Engineer: The target is small ribosomal subunit protein uS11: MVKKVKKEKKYVAVGNAYVTTSFNNTKITITDTNGNVIAWCSSGINKFKGAKKSTPFAAQTNAEIACKKARDFGLKNIIYLYIKGPGAGKESAARVISQYFKVQYIKEITPVPHNGCRPRKKRRV

The starting design is an 81-residue minibinder: RKKLVRRLKRYMRKFERVMERYENRDPGDEELARRLKEEAFDLFVEMAELDYEIKNSDEEIDEEDEREIKRFMKKAQRFLQ

A model of the two together, with the target as the first chain:
């Protein structure tokens, strides 16, 4: 019998957070320590349009939504808060997450330049 | 139709390829290591989004696929640490 998988009300005291920003979007993902997503939010085109999708306000709002959902699971600690992307939204999201939870480590993912490692059909030795 | 599950499995295959390249790399090649971890991070976020969409949609998923995805998400998260 196929079981429809729904949001389960389990207790998750410790997890990880992943903040990804672009010029068009801010995505917030909160997981437990086993890779299960417990909360997710993005700017969404329907809620914010144009430049407002990447504003600090949109990032703060998305982070608050995701954090509130994660608090329903009992979350208290974030071990790793990963942050990647341009713009001020990542700092706004990180600040909100730090207000809701105790964050142990913040890891910023710096984009690697592509010109030296750009994929080609010919291998590079 | 299992459109979301198919897309998630496609990302899972890409992520596994990144993990293989990371494991098979020259241990001293720090630039490649960092590049592969960045690629894995991007893939993980995409996989997490799809996984969340599947769980919040009415799309039916059989138990075997669900277990495979859960196991893979755990492995992928550990790889990023």
């Amino acid at each position: 019998m196929v079981k429809k998988v729904k949001k389960e009300k389990k207790y998750v005291a410790v997890g990880n957070a992943y903040v990804t920003t672009s010029f068009n979007n801010t995505k917030i993902t909160i997981t437990d320590t086993n890779g299960n997503v417990i909360a997710w939010c993005s700017s969404g085109i329907n809620k914010f349009k144009g430049a407002k999708k990447s504003t600090p306000f949109a990032a703060q709002t998305n982070a608050e939504i995701a954090c509130k959902k994660a608090r329903d699971f009992g979350l208290k600690n974030i071990i790793y808060l990963y942050i990647k992307g341009p713009g001020a939204g990542k700092e706004s999201a990180a600040r909100v997450i730090s207000q809701y939870f105790k964050v142990q480590y913040i890891k910023e993912i710096t984009p690697v330049p592509h010109n030296g490692c750009r994929p080609r059909k010919k291998r590079r030795v | 139709r299992k459109k979301l599950v198919r897309r998630l499995k496609r990302y899972m295959r890409k992520f596994e390829r990144v993990m293989e390249r990371y494991e098979n790399r020259d241990p001293g090649d720090e630039e490649l290591a960092r590049r592969l971890k960045e690629e894995a991070f991007d893939l993980f976020v995409e996989m997490a989004e799809l996984d969340y969409e599947i769980k919040n949609s009415d799309e039916e998923i059989d138990e075997e696929d669900e277990r495979e995805i859960k196991r893979f998400m755990k492995k992928a998260q550990r790889f990023l640490q």

Where does it sit?

Analyst: Its second helix lies across the target's strands. Binder Phe41 and Phe44 rest on target Tyr18, and binder Tyr52 on target Val37 and Trp40. Binder Glu38 and Asp42 pair with target Lys84, and binder Glu49 with target Lys27. From the third helix, Gln77 hydrogen-bonds to the target's Tyr18, Thr31 and the loop backbone around Asn34. Every structure and binding outcome here is computed, not measured.

Engineer: Do the replacements E38R, F44Y, K74L and Q77M compromise recognition of the target?

Analyst: Yes, predicted recognition is severely compromised. The mutant has no reliable pose. Placing arginine beside target Lys84 and removing binder Gln77's hydrogen-bonding amide could both contribute.

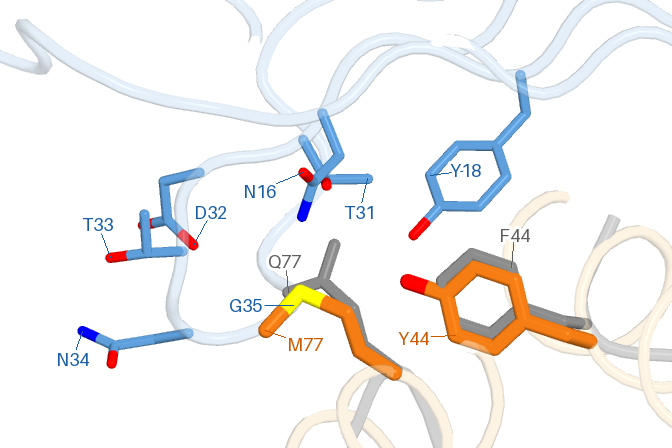
Q77M and F44Y near target Tyr18 and Asn34, with old side chains gray, new ones orange and target residues blue. The close-ups each come from a single predicted structure, whose polar contacts are dashed; the discussion ignores those that don't recur across predictions.

Engineer: Determine whether binding rises after M73H and Q77Y.

Analyst: No, predicted binding falls sharply. Both original side chains lie against target Gly35, and the mutant cannot be placed confidently. Rigid rings may fit poorly against that loop.

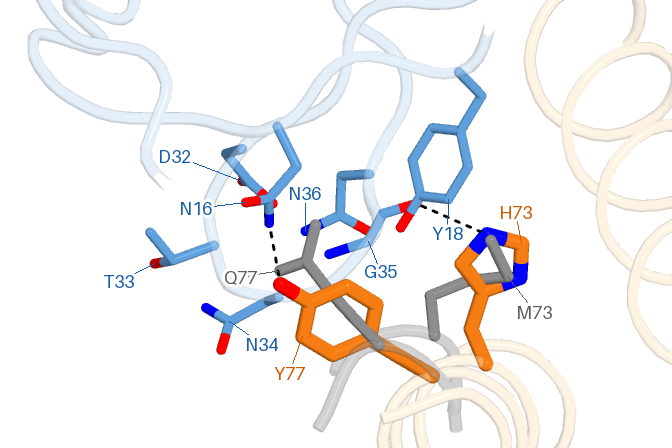
Q77Y and M73H with target Tyr18, Asn34 and Gly35.

Engineer: How is the thermodynamic favourability of binding affected by R35K, F44Y, K55Q and Q77A?

Analyst: It is predicted to go down. Binder Tyr44 still meets target Tyr18, but position 35 loses target Val112, and alanine gives up the hydrogen bonds at 77, only grazing target Gly35. No single loss can be blamed.

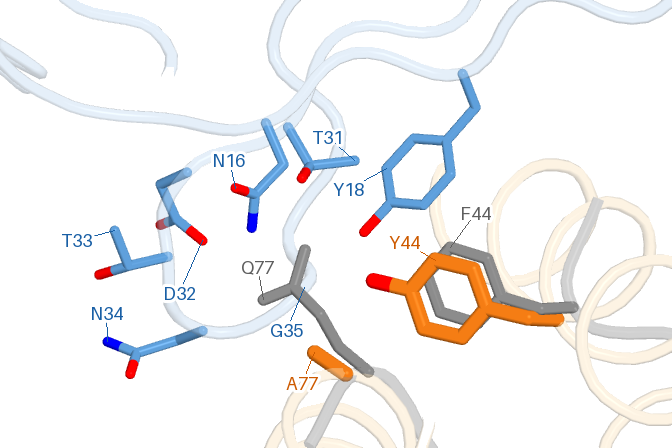
Q77A and F44Y with target Tyr18, Thr31 and Gly35.

Engineer: Can you tell me whether F44L, N56M, Q77K and Q81T improve or worsen binding?

Analyst: They greatly worsen predicted binding, leaving no dependable pose. Binder Phe44 and Gln81 originally lean on target Tyr18 and Tyr80, respectively. Smaller residues may cover those rings poorly, and lysine may not suit the close quarters at 77.

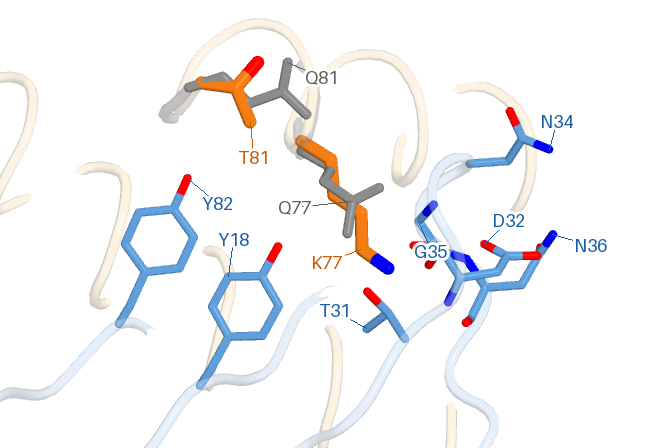
Q77K and Q81T, laid onto the earlier design's pose, with target Tyr18, Asn34 and Tyr82.

Engineer: True or false: K14R, K55Q, N56H and K70R would cost the binder some binding.

Analyst: False; it gains predicted binding, and this mutant becomes the running best. Where binder Lys70 brushes target Asn34, arginine hydrogen-bonds to target Asn36, perhaps through its longer reach. Binder Gln55 only grazes the target, and positions 14 and 56 make no lasting contact. The gain belongs to the group.

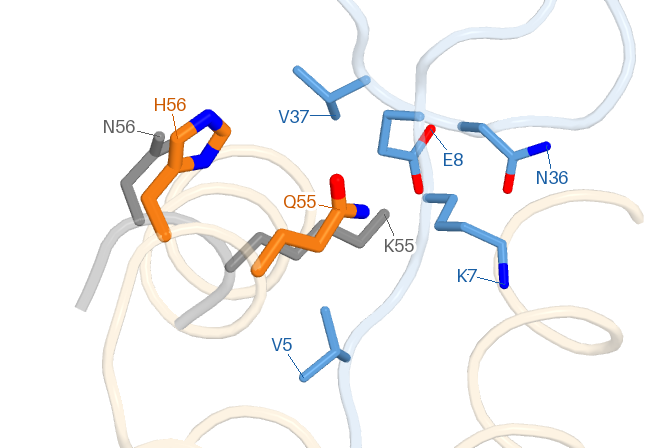
K55Q and N56H with target Val5, Asn36 and Val37.

Engineer: How would binding shift if the running best took on E38V, M73Y, Q77V and Q81W?

Analyst: It is predicted to weaken greatly, with no convincing pose. Valine at 38 cannot keep the salt bridge to target Lys84, and the new rings may crowd target Gly35 and Tyr80.

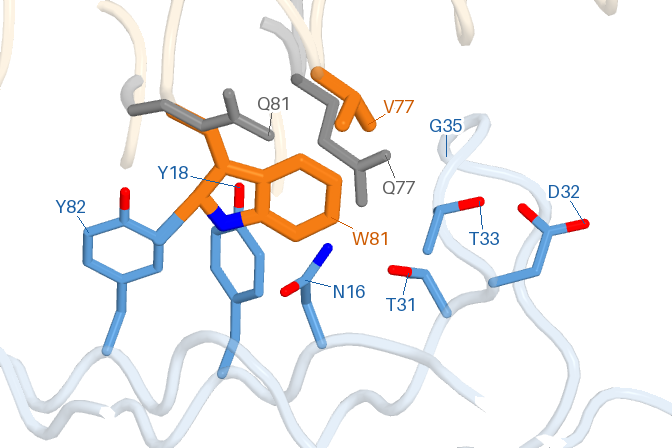
Q77V and Q81W with target Tyr18, Gly35 and Tyr82.

Engineer: Do E31L and K74R compromise recognition?

Analyst: No, predicted recognition is essentially unaffected, and neither is kept. Binder Leu31 gains a nonpolar contact with target Val112 without evident benefit, while arginine at 74 rests on target Asn34 as lysine does.

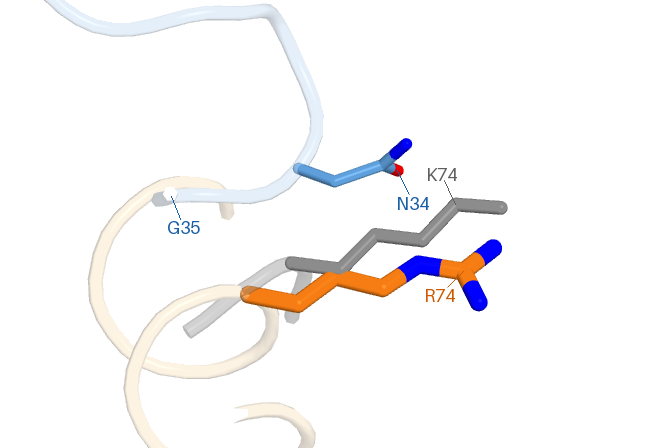
K74R beside target Asn34 and Gly35.

Engineer: Determine whether binding rises after F41Q, E46L, K74Y and Q81R.

Analyst: No, it falls steeply in the prediction. Position 41 keeps the target's Tyr18 and Ile109 but loses its Tyr82 and Lys84. Binder Glu46's salt bridge to target Lys27 disappears, and the pose shifts. Losing aromatic packing and charge pairing seems to outweigh additions such as binder Arg81's hydrogen bond to target Tyr80.

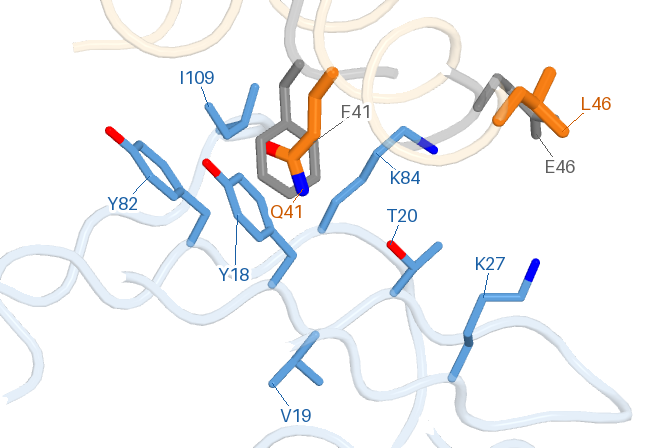
F41Q and E46L with target Tyr18, Lys27, Tyr82 and Lys84.

Engineer: How is the favourability of binding affected by I61V, E66A, R70K and F72M?

Analyst: It is about unchanged in the prediction, so the running best stands. Restoring lysine at 70 loses the hydrogen bond to target Asn36, while binder Leu80's backbone gains one to target Tyr82. The other replaced positions have little contact. Either the changes compensate, or the arginine's bond matters little.

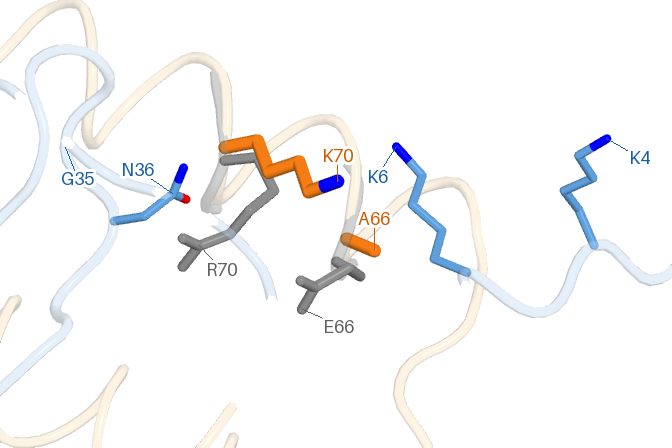
R70K and E66A with target Lys4, Lys6 and Asn36.

Engineer: Do R35K, D51N, R70E and Q77E improve or worsen binding?

Analyst: They worsen modelled binding greatly. Position 77 leaves its hydrogen-bond network for target Tyr82, position 35 loses target Val112, and binder Tyr52 loses target Ala39. New hydrogen bonds from binder Asn51 and Glu70, to target Asn36 and Asn34 respectively, apparently cannot compensate.

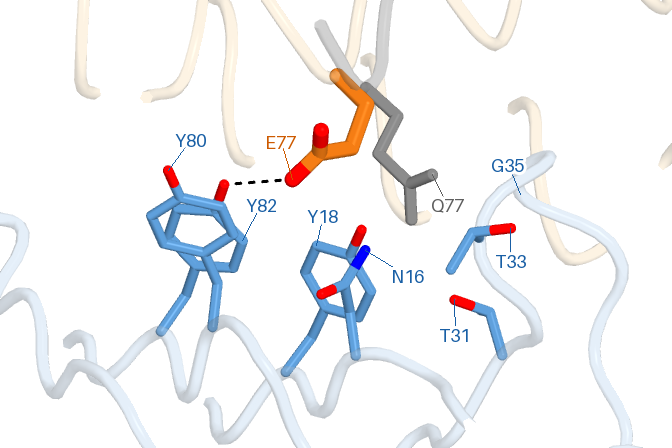
Q77E with target Tyr18, Thr31 and Tyr82.

Engineer: True or false: D51R and K74R would cost the binder some binding.

Analyst: True, much predicted binding is lost. Binder Asp51 only skims the target, whereas arginine hydrogen-bonds to target Asn36 and the Asn34 backbone. Meanwhile binder Arg70, Tyr52 and Gln77 each lose a contact. Since K74R appears in an earlier neutral mutant, D51R is the likelier cause, perhaps by displacing its neighbours.

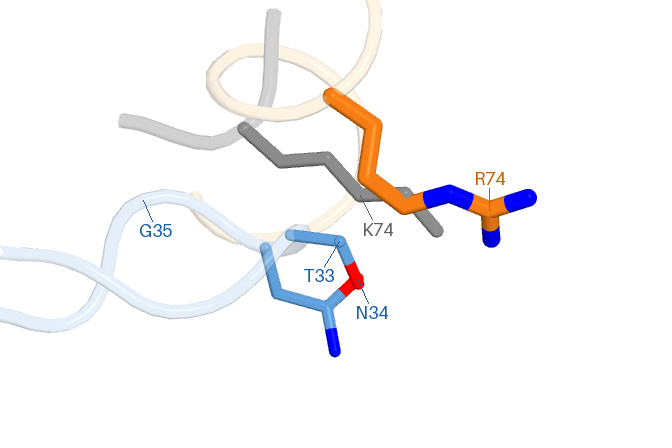
K74R with target Thr33, Asn34 and Gly35.

Engineer: How would binding shift with D42S, D51N, R70G and Q77H?

Analyst: It is expected to weaken drastically, and no trustworthy pose emerges. Serine cannot form the salt bridge to target Lys84. Glycine removes the side chain reaching target Asn36 and may loosen the helix, while histidine may fit poorly at 77.

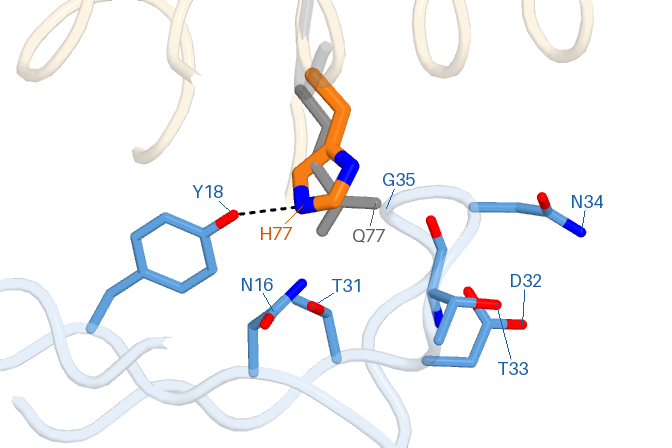
Q77H with target Tyr18, Thr31 and Asn34.

Engineer: Do R35T and R70Q compromise recognition?

Analyst: Yes, predicted recognition is compromised. The shorter threonine loses target Val112, and glutamine trades the hydrogen bond to target Asn36 for glancing contacts. Either could contribute.

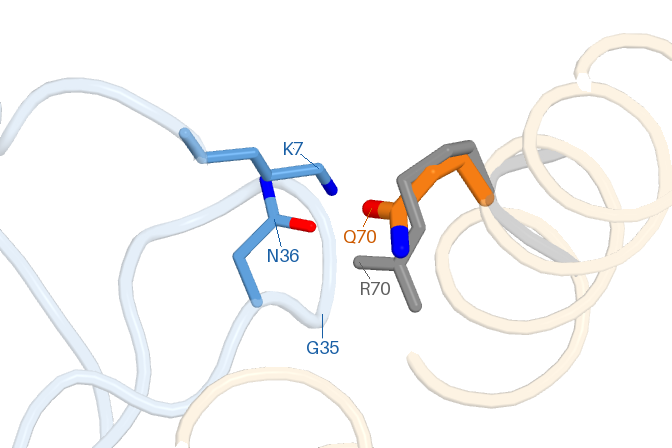
R70Q with target Lys7, Gly35 and Asn36.

Engineer: Determine whether binding rises after K2G, I61V, K74R and Q77A.

Analyst: Yes, predicted binding rises, making this the running best. Alanine surrenders binder Gln77's hydrogen bonds, so that network is dispensable here. Binder Arg74 adds a backbone-to-backbone hydrogen bond with target Asn34, while positions 2 and 61 have little or no contact. A small residue at 77 may let the helix settle against the loop, but Q77A also occurs in a losing mutant, so any benefit depends on context.

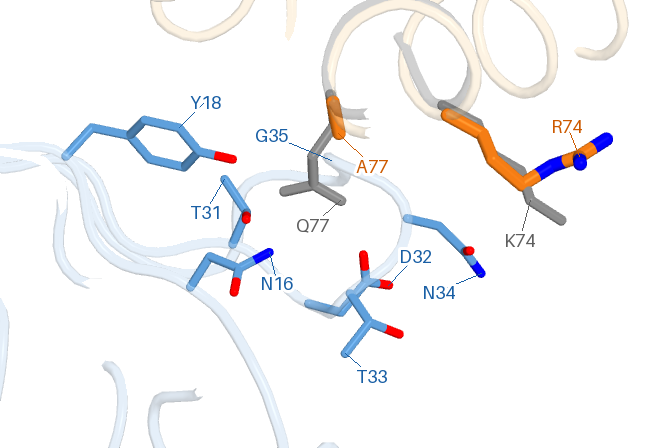
Q77A and K74R with target Tyr18, Asn34 and Gly35.

Engineer: How is the favourability of binding affected by R34L, F44M, E46R and E49K?

Analyst: Computed favourability goes down. Binder Glu46 and Glu49 lose their salt bridges to target Lys27, which their positive replacements probably repel. Binder Leu34 gains packing against target Val112, and binder Met44 against target Gly35, apparently too little to compensate.

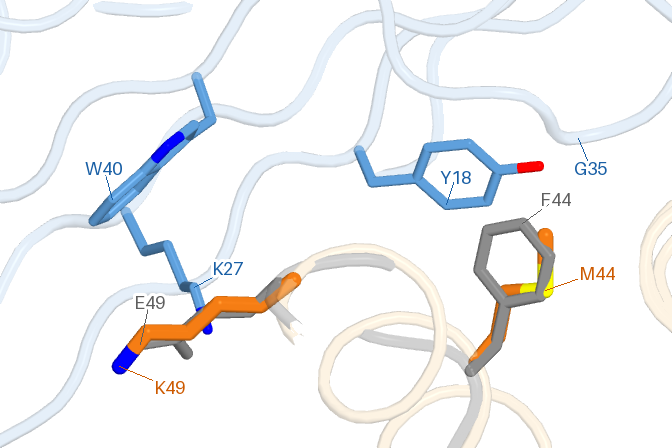
F44M and E49K with target Tyr18, Lys27, Gly35 and Trp40.

Engineer: Can you tell me whether F41W and F44E improve or worsen binding?

Analyst: They worsen it severely in the prediction, leaving the pose uncertain. Binder Phe41 nestles among the target's Tyr18, Tyr82, Lys84 and Ile109, where tryptophan may be too large. Glutamate at 44 puts a charge where a nonpolar ring covers target Tyr18.

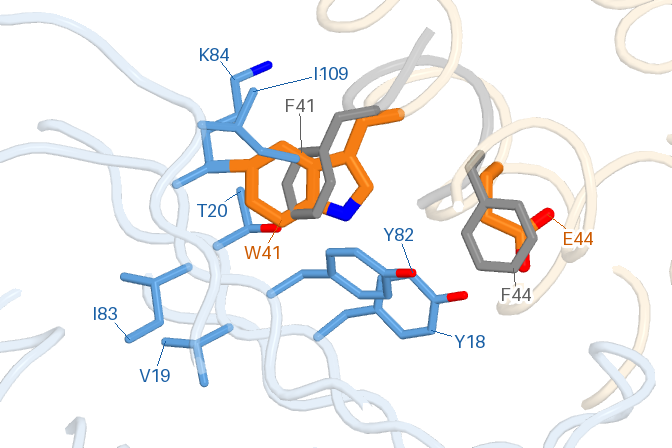
F41W and F44E with target Tyr18, Tyr82, Lys84 and Ile109.

Engineer: True or false: E31F and V45W would cost the binder some binding.

Analyst: True, and the predicted loss is large. Position 31 loses a faint contact with target Val112. Binder Val45 touches the strands lightly, whereas tryptophan presses on target Tyr18, Val19, Thr20 and Thr29 and hydrogen-bonds to Thr20. These added contacts do not explain the loss, though the bulk may strain the fit.

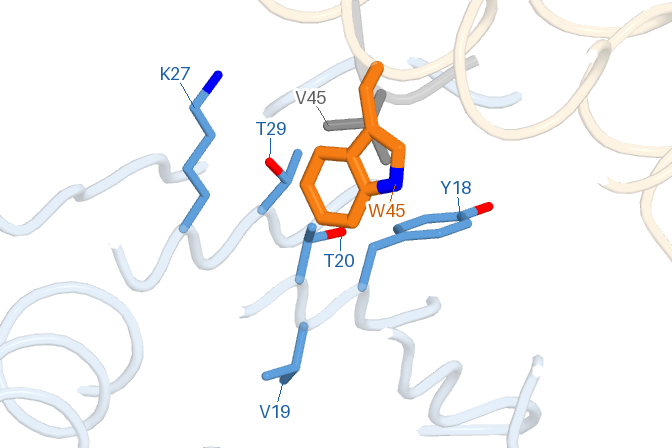
V45W with target Tyr18, Val19, Thr20 and Thr29.

Engineer: How would binding shift if the binder took on R1P and E53R?

Analyst: It is predicted to strengthen, and this mutant becomes the running best. Neither position holds a steady contact with the target before or after, so the contacts offer no explanation.

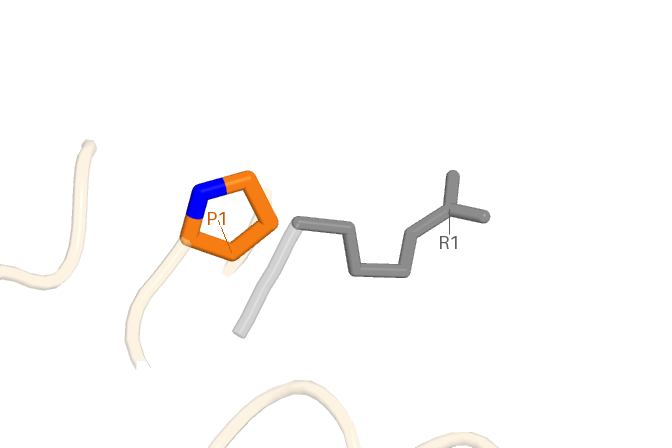
R1P, with no target residue close enough to be drawn.

Engineer: Which design is best overall?

Analyst: That last mutant, predicted to bind far better than the start. It carries R1P, K2G, K14R, E53R, K55Q, N56H, I61V, K70R, K74R and Q77A.

Its sequence is: PGKLVRRLKRYMRRFERVMERYENRDPGDEELARRLKEEAFDLFVEMAELDYRIQHSDEEVDEEDEREIRRFMRKAARFLQ

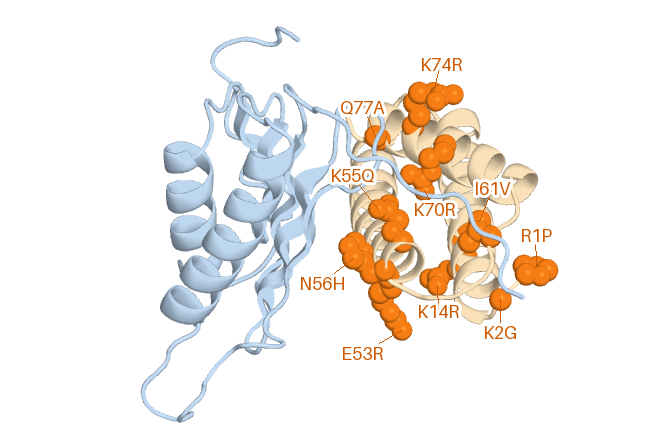
The final complex, with the target pale blue, the binder pale orange and side chains that differ from the start as orange spheres.

Engineer: What does this target want from a binder?

Analyst: The predictions favour a helix combining aromatic packing with acidic side chains. Keep binder Phe41 and Phe44 over target Tyr18, and binder Tyr52 against target Val37, Ala39 and Trp40. Keep binder Glu38 and Asp42 facing target Lys84, and binder Glu46 and Glu49 facing target Lys27.

Along the third helix, the favoured combination has binder Arg70 at target Asn36, binder Arg74 at target Asn34, and alanine at 77, where glutamine also serves. Just beyond, binder Gln81 meets target Tyr80 and Lys107.

The predictions disfavour mutants that remove or reverse those acidic charges, replace Phe41, shorten binder Arg35, or put tryptophan at 45, arginine at 51 or any of the other residues tried at 77. Because the replacements come in groups, these preferences are inferences, and extra contacts alone do not promise better predicted binding.